Dynein light chain, here from leotiomyceta, poses a mixed chemical problem. The site offers β-strand backbone that needs hydrogen-bond partners, aromatic side chains that need covering, and a lysine-rich helix alongside. A binder has to accommodate all three with a single fold.

Target sequence: MADKQPETPAPRQKLEAHIKSADMAEEMQQESIDIAQEAMSKFTIEKDIAQHIKRTFDERKGPTWHCIVGRNFGSFVTHETKHFIYFYLGHCAILLFKTQ

The starting design is a 94-residue minibinder: GRARIYRGEEGVMMIFEEVEEPLPVEAYVEVDEDHYPIALPVEVDGRPFNLVIIVREEELEEFENLSDEEILEVIRRRAARHGINVPLRLLPPQ

Structure prediction before any mutation:
């Protein structure tokens, strides 16, 4: 079966979410965390996690979103107002923001 | 982990995720096809970080002709214009 649908098991573990900084509506903040939880349940490689989050937000909210997933990094960015969140999920730092 | 978070005017942010030991960039950056990540090894308060910026394709010519020191000076000036005054020092390449 070359085209089987991937089976998505119910999440068995939820990682602790800690919002470090946000300029984003509360509902969208929770959506960011939920999508990040989903990504981490589906993927173990940080590149795939970042890709899933960015693409999901582009699809649902329109371009252009950028996502950085990792540890031990700095960033210098400019974001569209009300479209920025920086949070930890487990031991992973996630930076998600929109530009014009 | 700890984060040093500097918010400037007009949506400008500078962030450093502090861990026990800095490593080469452990950040996976996902951007659109007309954006490009640039990473710079810097020191802040005696701690090394890899500072990631994202540049638009139309800015790329400006950055690709600059040395790392010149890029850092652009970052310092942009940060200062928006109220962020973090002492950044370029670390030597490997």
């Amino acid at each position: 079966m070359a085209d089987k649908q991937p089976e998505t098991p119910a999440p068995r573990q939820k990682l602790e979410a800690h919002i470090k900084s946000a300029d984003m509506a509360e509902e969208m903040q929770q959506e960011s965390i939920d999508i990040a939880q989903e990504a981490m349940s589906k993927f173990t490689i940080e590149k795939d996690i970042a890709q899933h989050i960015k693409r999901t937000f582009d699809e649902r909210k329109g371009p252009t979103w950028h996502c950085i997933v990792g540890r031990n990094f700095g960033s210098f960015v400019t974001h569209e107002t009300k479209h920025f969140i920086y949070f930890y999920l487990g031991h992973c730092a996630i930076l998600l923001f929109k530009t014009q | 982990g700890r984060a040093r978070i500097y918010r400037g005017e007009e949506g400008v942010m500078m962030i450093f995720e502090e861990v026990e030991e800095p490593l080469p960039v452990e950040a996976y950056v996902e951007v659109d096809e007309d954006h490009y990540p640039i990473a710079l090894p810097v020191e802040v308060d005696g701690r090394p970080f890899n500072l990631v910026i994202i540049v638009r394709e139309e800015e790329l010519e400006e950055f690709e002709n600059l040395s790392d020191e010149e890029i850092l000076e652009v970052i310092r000036r942009r940060a200062a214009r928006h109220g962020i005054n973090v002492p950044l020092r370029l670390l030597p390449p490997q």

Its second and fourth strands both hydrogen-bond to the target strand around G74 to V77, while a long binder loop runs past target C67 to R71. All structures and binding effects described here are computed estimates that still await experimental confirmation. Each variant is made from, and compared with, the best design at that point, called the parent sequence.

Taken alone, I to V at position 71 is predicted to bind about as tightly as the parent sequence. This residue sits in the binder's second helix and makes no steady target contact in either form, so the interface presumably has little use for the extra carbon. The edit is not kept.

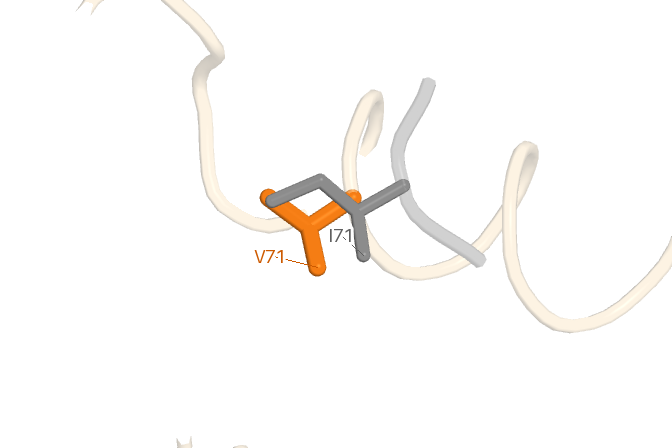
I to V at position 71, with no target residue near enough to draw; close-ups show old side chains in gray, new ones in orange and target residues in blue. The close-ups each come from a single predicted structure, whose polar contacts are dashed; only those that persist from model to model count as bonds in the text.

With M to I at position 13 and N to Q at position 50, the binder is predicted to grip the target better. Residue 13, in the second strand, still pairs with the backbone of target V77 and rests against F84. Residue 50, in the fourth strand, still pairs with target G74, and binder V19 gains a hydrogen bond involving backbone at target N72. A β-branched isoleucine may steady the strand, but neither edit can be credited separately. Both enter the parent sequence.

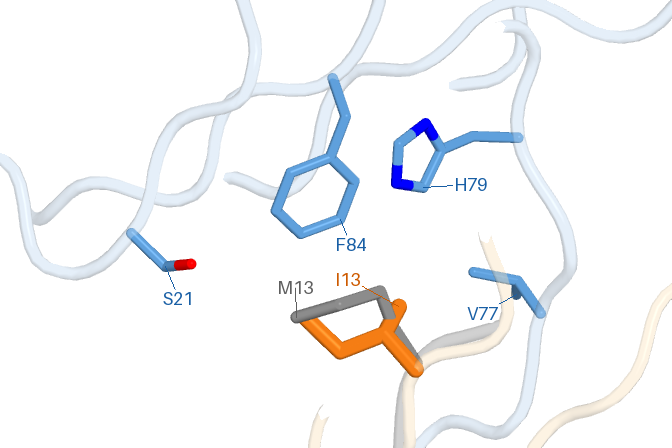
M to I at position 13, with target S21, V77, H79 and F84.

A to G at position 3, together with E to L at position 17, seems to diminish predicted affinity sharply. In the first strand, glycine gives up alanine's contact with target Y86. In the second, E17 lies against target R71, Y86, Y88 and A93 and hydrogen-bonds to the N72 backbone, whereas leucine retains only A93 and the backbone pairing with F73. Lost packing, a lost polar bond and a more flexible strand could all contribute. Both edits are dropped.

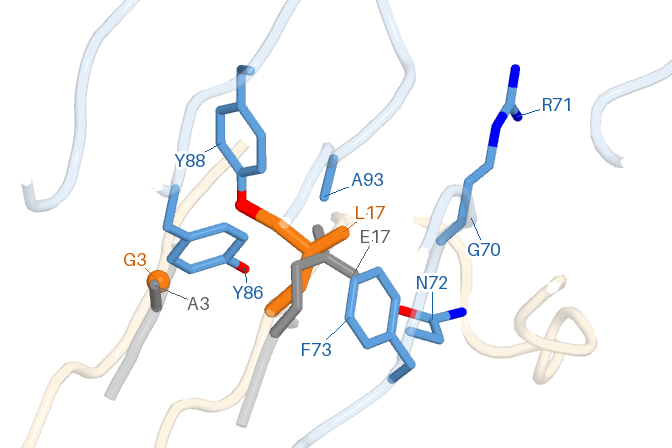
E to L at position 17 and A to G at position 3, with target residues including N72, Y86 and Y88.

Scoring Q to E at position 50 with L to V at position 51 suggests poorer modeled binding. Both fourth-strand residues keep their contacts, 50 with the backbone of target G74 and 51 against G74 and S75. Nearby, binder F16 loses its contact with G74, and binder V19 its bond to target N72. The new charge or the shorter side chain may disturb these neighbors, and the pair is not kept.

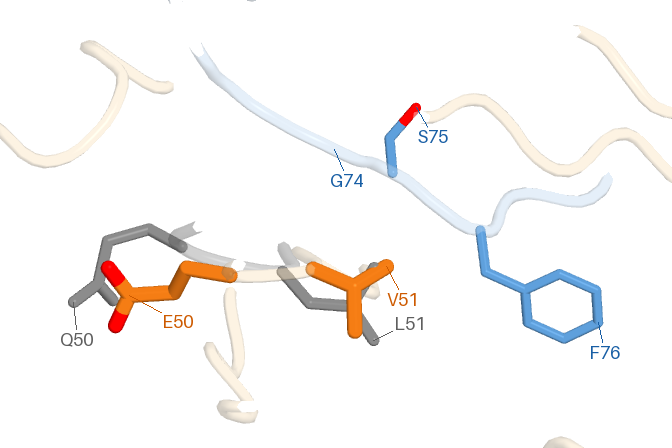
L to V at position 51 and Q to E at position 50, with target G74, S75 and F76.

Modeling suggests that, upon Q to I at position 50, the binder retains its affinity. The bond to target G74 comes from the backbone, which likely explains why a nonpolar side chain serves as well as an amide. The parent sequence keeps Q50.

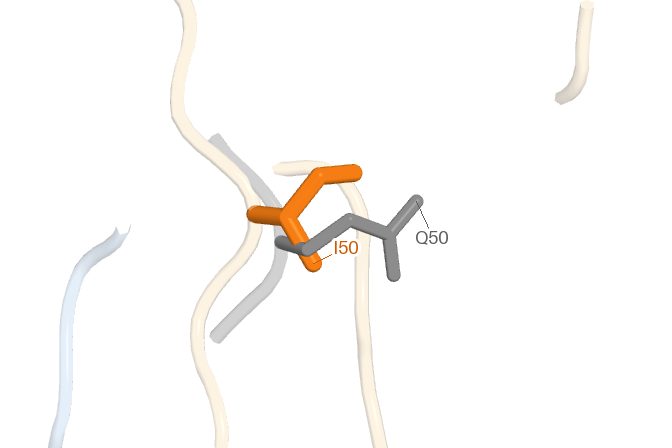
Q to I at position 50, with no target residue near enough to draw.

On its own, I to P at position 15 is expected to bind far less tightly than the parent sequence. I15, in the second strand, pairs with the backbone of target S75 and touches F84 and Y86. Proline makes no steady contact, and the binder shifts, losing the bond from its G11 to target H79 and the contact of its V12 with target F76. Proline has no backbone NH and fits poorly in a strand, so it probably breaks the pairing. The edit is dropped.

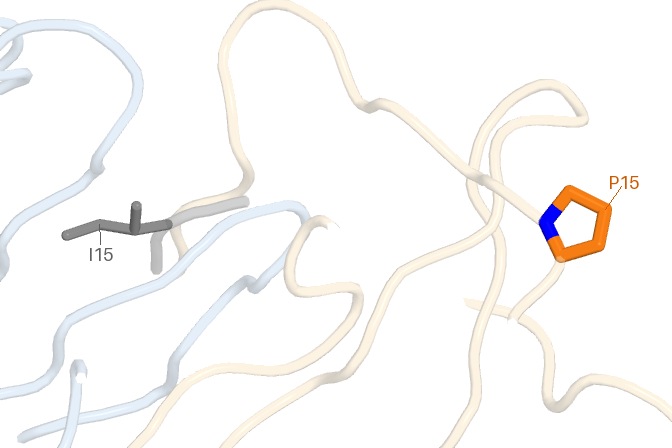
I to P at position 15, with the earlier binder laid onto the new pose and no target residue near enough to draw.

With V to I at position 12 and I to N at position 15, the modeled grip on the target is about the same. Residue 12, also in the second strand, still covers target F76 and T78. N15 keeps the backbone pairing with target S75 and the contact with Y86, losing F84 but adding a hydrogen bond to S75. That polar bond may offset the lost packing. Neither edit is carried forward.

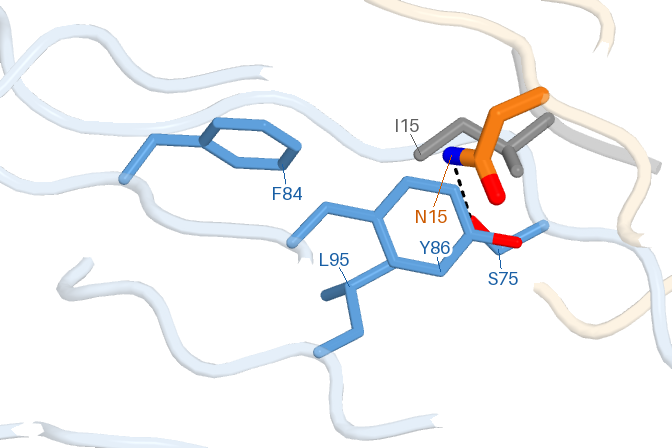
I to N at position 15, with target S75, F84, Y86 and L95.

I to F at position 15, combined with E to H at position 17, seems to diminish predicted affinity. F15 leaves target F84 and spreads over F73, S75, Y86 and L95. H17 keeps the packing of glutamate and hydrogen-bonds to target Y88. These contacts do not explain the decline, although two new rings on one face of the strand could be crowded. Both edits are dropped.

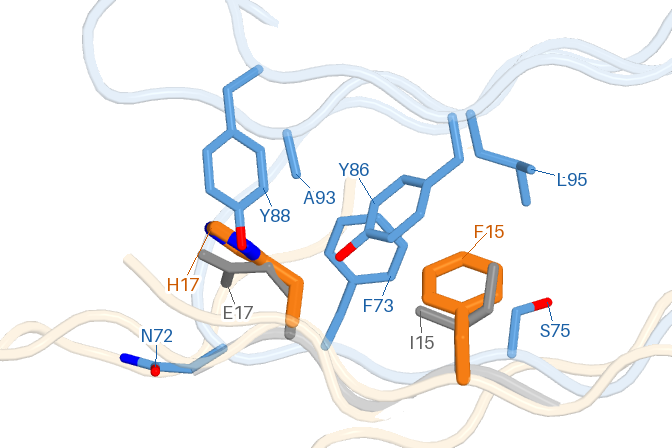
E to H at position 17 and I to F at position 15, with target residues including F73, Y88 and L95.

Scoring R to V at position 7 with E to D at position 26 points to weaker predicted binding. In the first strand, R7 hydrogen-bonds to target H79, while valine makes no steady contact. In the long loop, D26 behaves like glutamate, pairing with the backbone of target R71 and staying near the like charge of target E46. The lost H79 bond is a plausible cause, though binder L23 and V25 also lose contacts. Neither edit is kept.

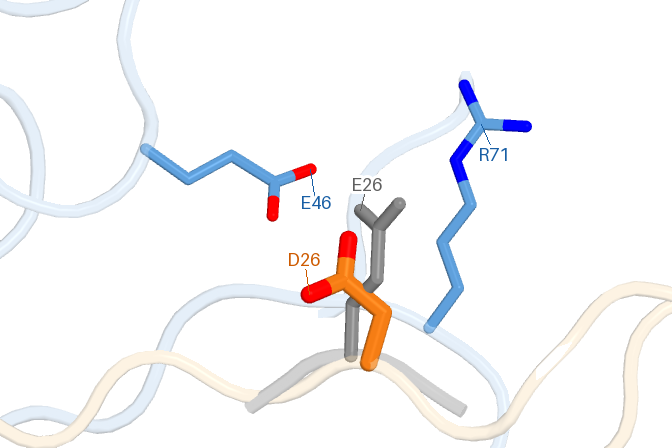
E to D at position 26, with target E46 and R71.

Modeling indicates that affinity holds steady upon A to W at position 27. Both side chains reach from the long loop to target F73. Any benefit from the larger ring may be canceled as binder V19 and L23 lose their bonds to target N72. The parent sequence keeps alanine.

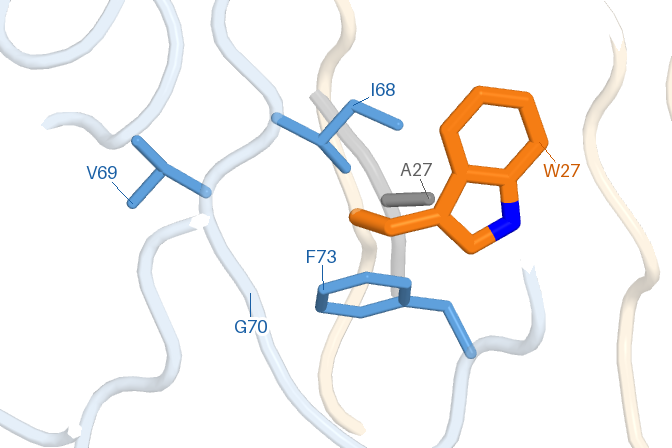
A to W at position 27, with target I68, V69, G70 and F73.

Taken together, R to Q at position 2 and E to D at position 30 are predicted to bind as tightly as the parent sequence. Residue 2, in the first strand, bonds to target Y88 through backbone in either form. In the long loop, D30 keeps the pairing with target C67 and the contacts with A50 and Q51, exchanging packing on K54 for a salt bridge with R55. Either acid appears to suit this basic helix face. The edits are not kept.

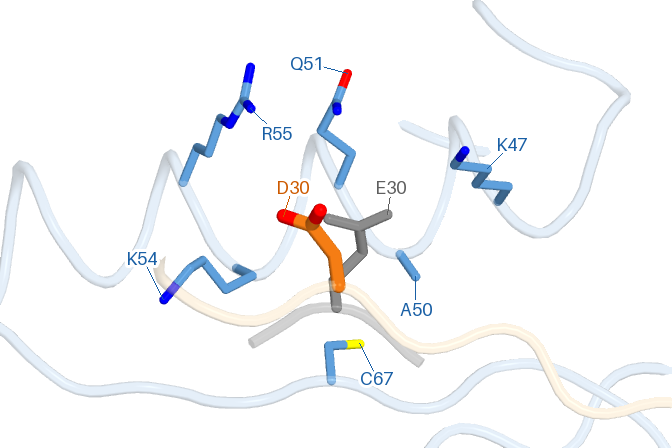
E to D at position 30, with target residues including K54, R55 and C67.

With E to M at position 18, the computed grip is about the same. This second-strand residue only grazes the target, at N72 and Y88 as glutamate and at Y88 as methionine, so its chemistry probably matters little. E18 stays.

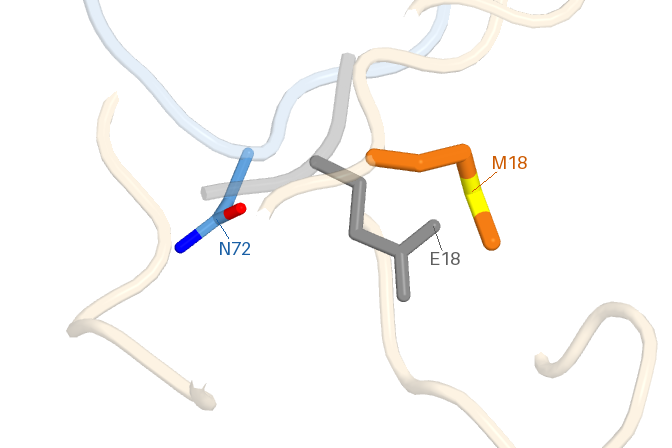
E to M at position 18, with target N72.

E to R at position 17 seems to enhance predicted affinity. Arginine gives up glutamate's bonds to target N72 and F73 and some of its packing, but stays against Y88 and hydrogen-bonds to the backbones of target R71 and H91. Its long reach and multiple donors suit backbone carbonyls, which may outweigh those losses. R17 joins the parent sequence.

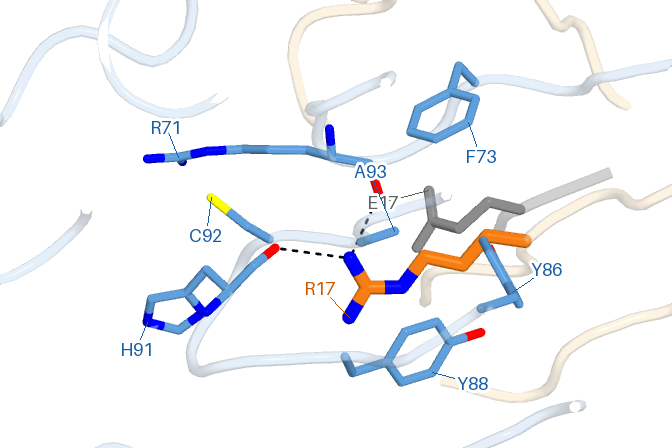
E to R at position 17, with target residues including R71, Y88 and H91.

Scoring E to Y at position 30 suggests better modeled binding. The residue leaves target A50, Q51 and K54 and the backbone pairing with C67. It instead lies against target H66 and I68 and hydrogen-bonds to H66. Tyrosine offers both a flat ring and a polar tip, which appears to suit this strand surface. Y30 is carried forward.

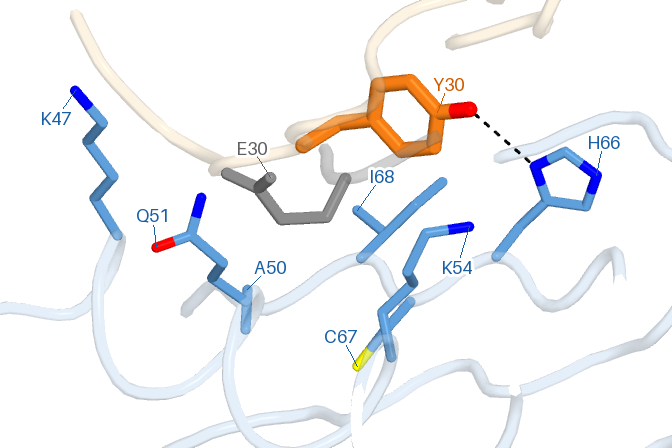
E to Y at position 30, with target residues including K54, H66 and I68.

Modeling suggests that, upon Y to L at position 30, the binder loses much of its affinity. Leucine abandons target H66 and I68, restores the C67 pairing and lies against K47, A50 and Q51. It has neither tyrosine's hydroxyl nor an acid to complement the helix, which may explain why hydrophobicity alone falls short. Y30 stays.

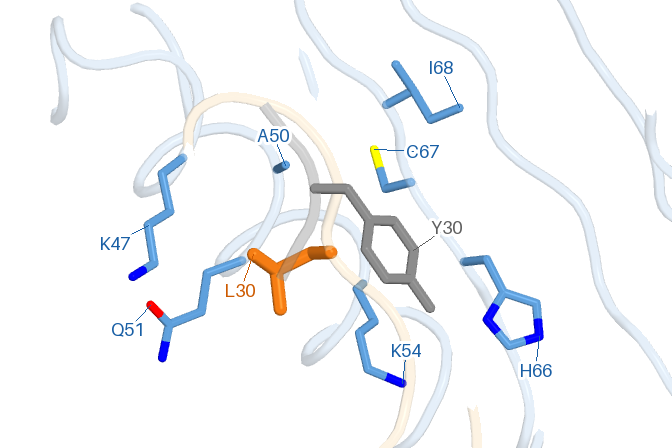
Y to L at position 30, with target residues including K47, H66 and I68.

Taken together, R to E at position 7 and F to K at position 16 are expected to bind far less tightly than the parent sequence. The edits reverse the charge of the residue bonded to target H79 and put a charge in place of the second-strand ring over target G74. The variant yields no reliable model of the complex, so its contacts cannot be read or either edit singled out. Both are dropped.

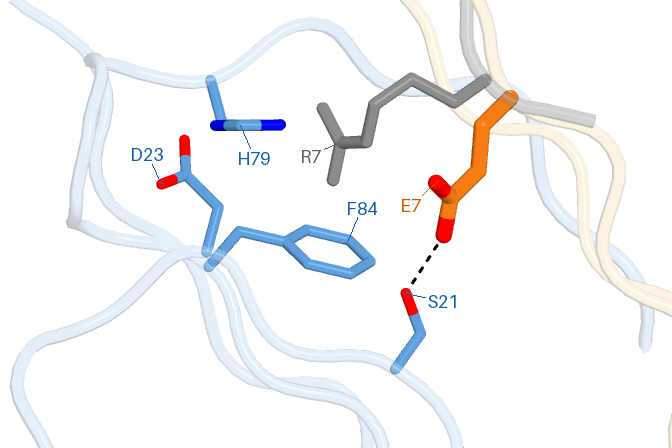
R to E at position 7, with target S21, D23, H79 and F84.

With R to Y at position 17, the predicted grip is far worse. Tyrosine touches target G70, R71, Y88, C92 and A93, pairs with the N72 and F73 backbones and still bonds to H91. It loses arginine's charge and its bond to the backbone of target R71, but the broad contacts do not account for so large a drop. R17 stays.

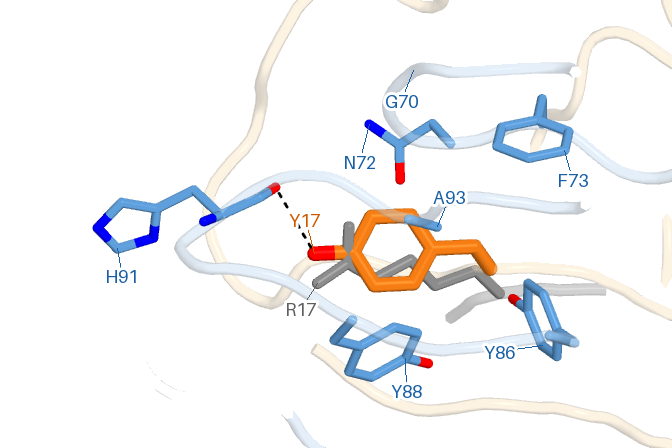
R to Y at position 17, with target residues including F73, Y88 and H91.

R to H at position 17, paired with Y to L at position 30, seems to diminish computed affinity. H17 keeps the bond to the backbone of target R71, loses H91, and gains bonds to Y88 and F73. L30 again leaves target H66 for the helix. The decline is milder than with L30 alone, so histidine may partly compensate in this setting. Neither edit is kept.

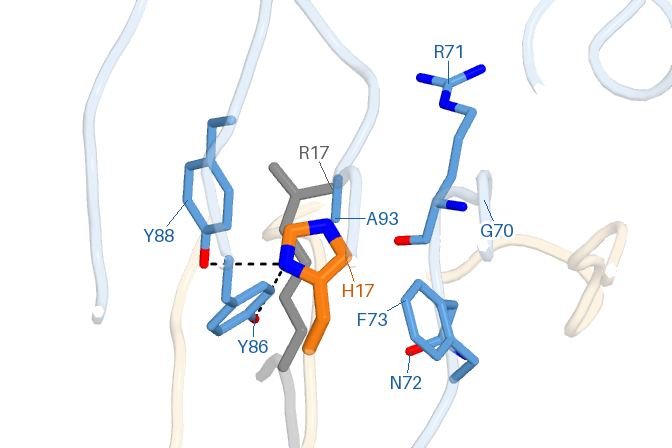
R to H at position 17, with target residues including R71, F73 and Y88.

Scoring I to M at position 75 suggests much poorer modeled binding. Both side chains extend from the binder's second helix onto target F76, so the contacts leave the result unexplained. Flexible methionine may support the packing around that ring less well than isoleucine. The edit is dropped.

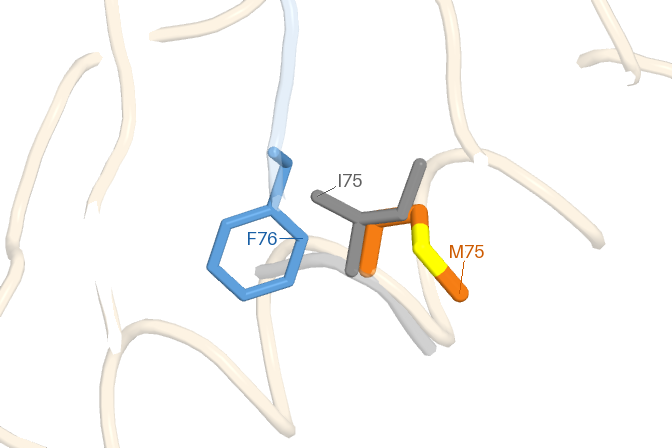
I to M at position 75, with target F76.

The best design overall carries M to I at position 13, E to R at 17, E to Y at 30 and N to Q at 50. It is predicted to bind far better than the starting design, with a confidently modeled interface.

Final sequence: GRARIYRGEEGVIMIFREVEEPLPVEAYVYVDEDHYPIALPVEVDGRPFQLVIIVREEELEEFENLSDEEILEVIRRRAARHGINVPLRLLPPQ

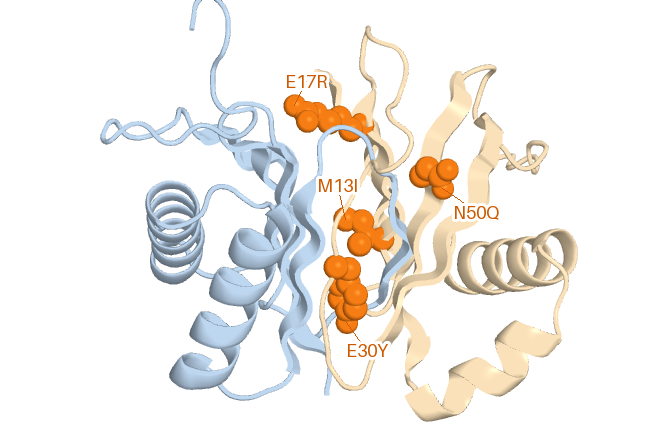
The final complex, with the target in pale blue, the binder in pale orange and side chains that differ from the start as orange spheres.

For this target, the predictions favor intact backbone pairing from binder positions 13, 15, 50 and 52 to target G74 through V77. They also favor a largely nonpolar cover over target F76, supplied by binder V12, M14, I53, I75, R78 and A79. The clearest side-chain preferences are arginine at 17, donating to the target's R71 and H91 backbones, and tyrosine at 30, against target H66 and I68. Binder R7, bonded to target H79, and F16, over target G74, look worth keeping, although each changes only alongside another edit. Binder positions 18, 27, 50 and 71 show some tolerance.

The models disfavor proline at 15, tyrosine at 17, leucine at 30 and methionine at 75. A larger side chain or a wider spread of contacts does not by itself improve predicted binding.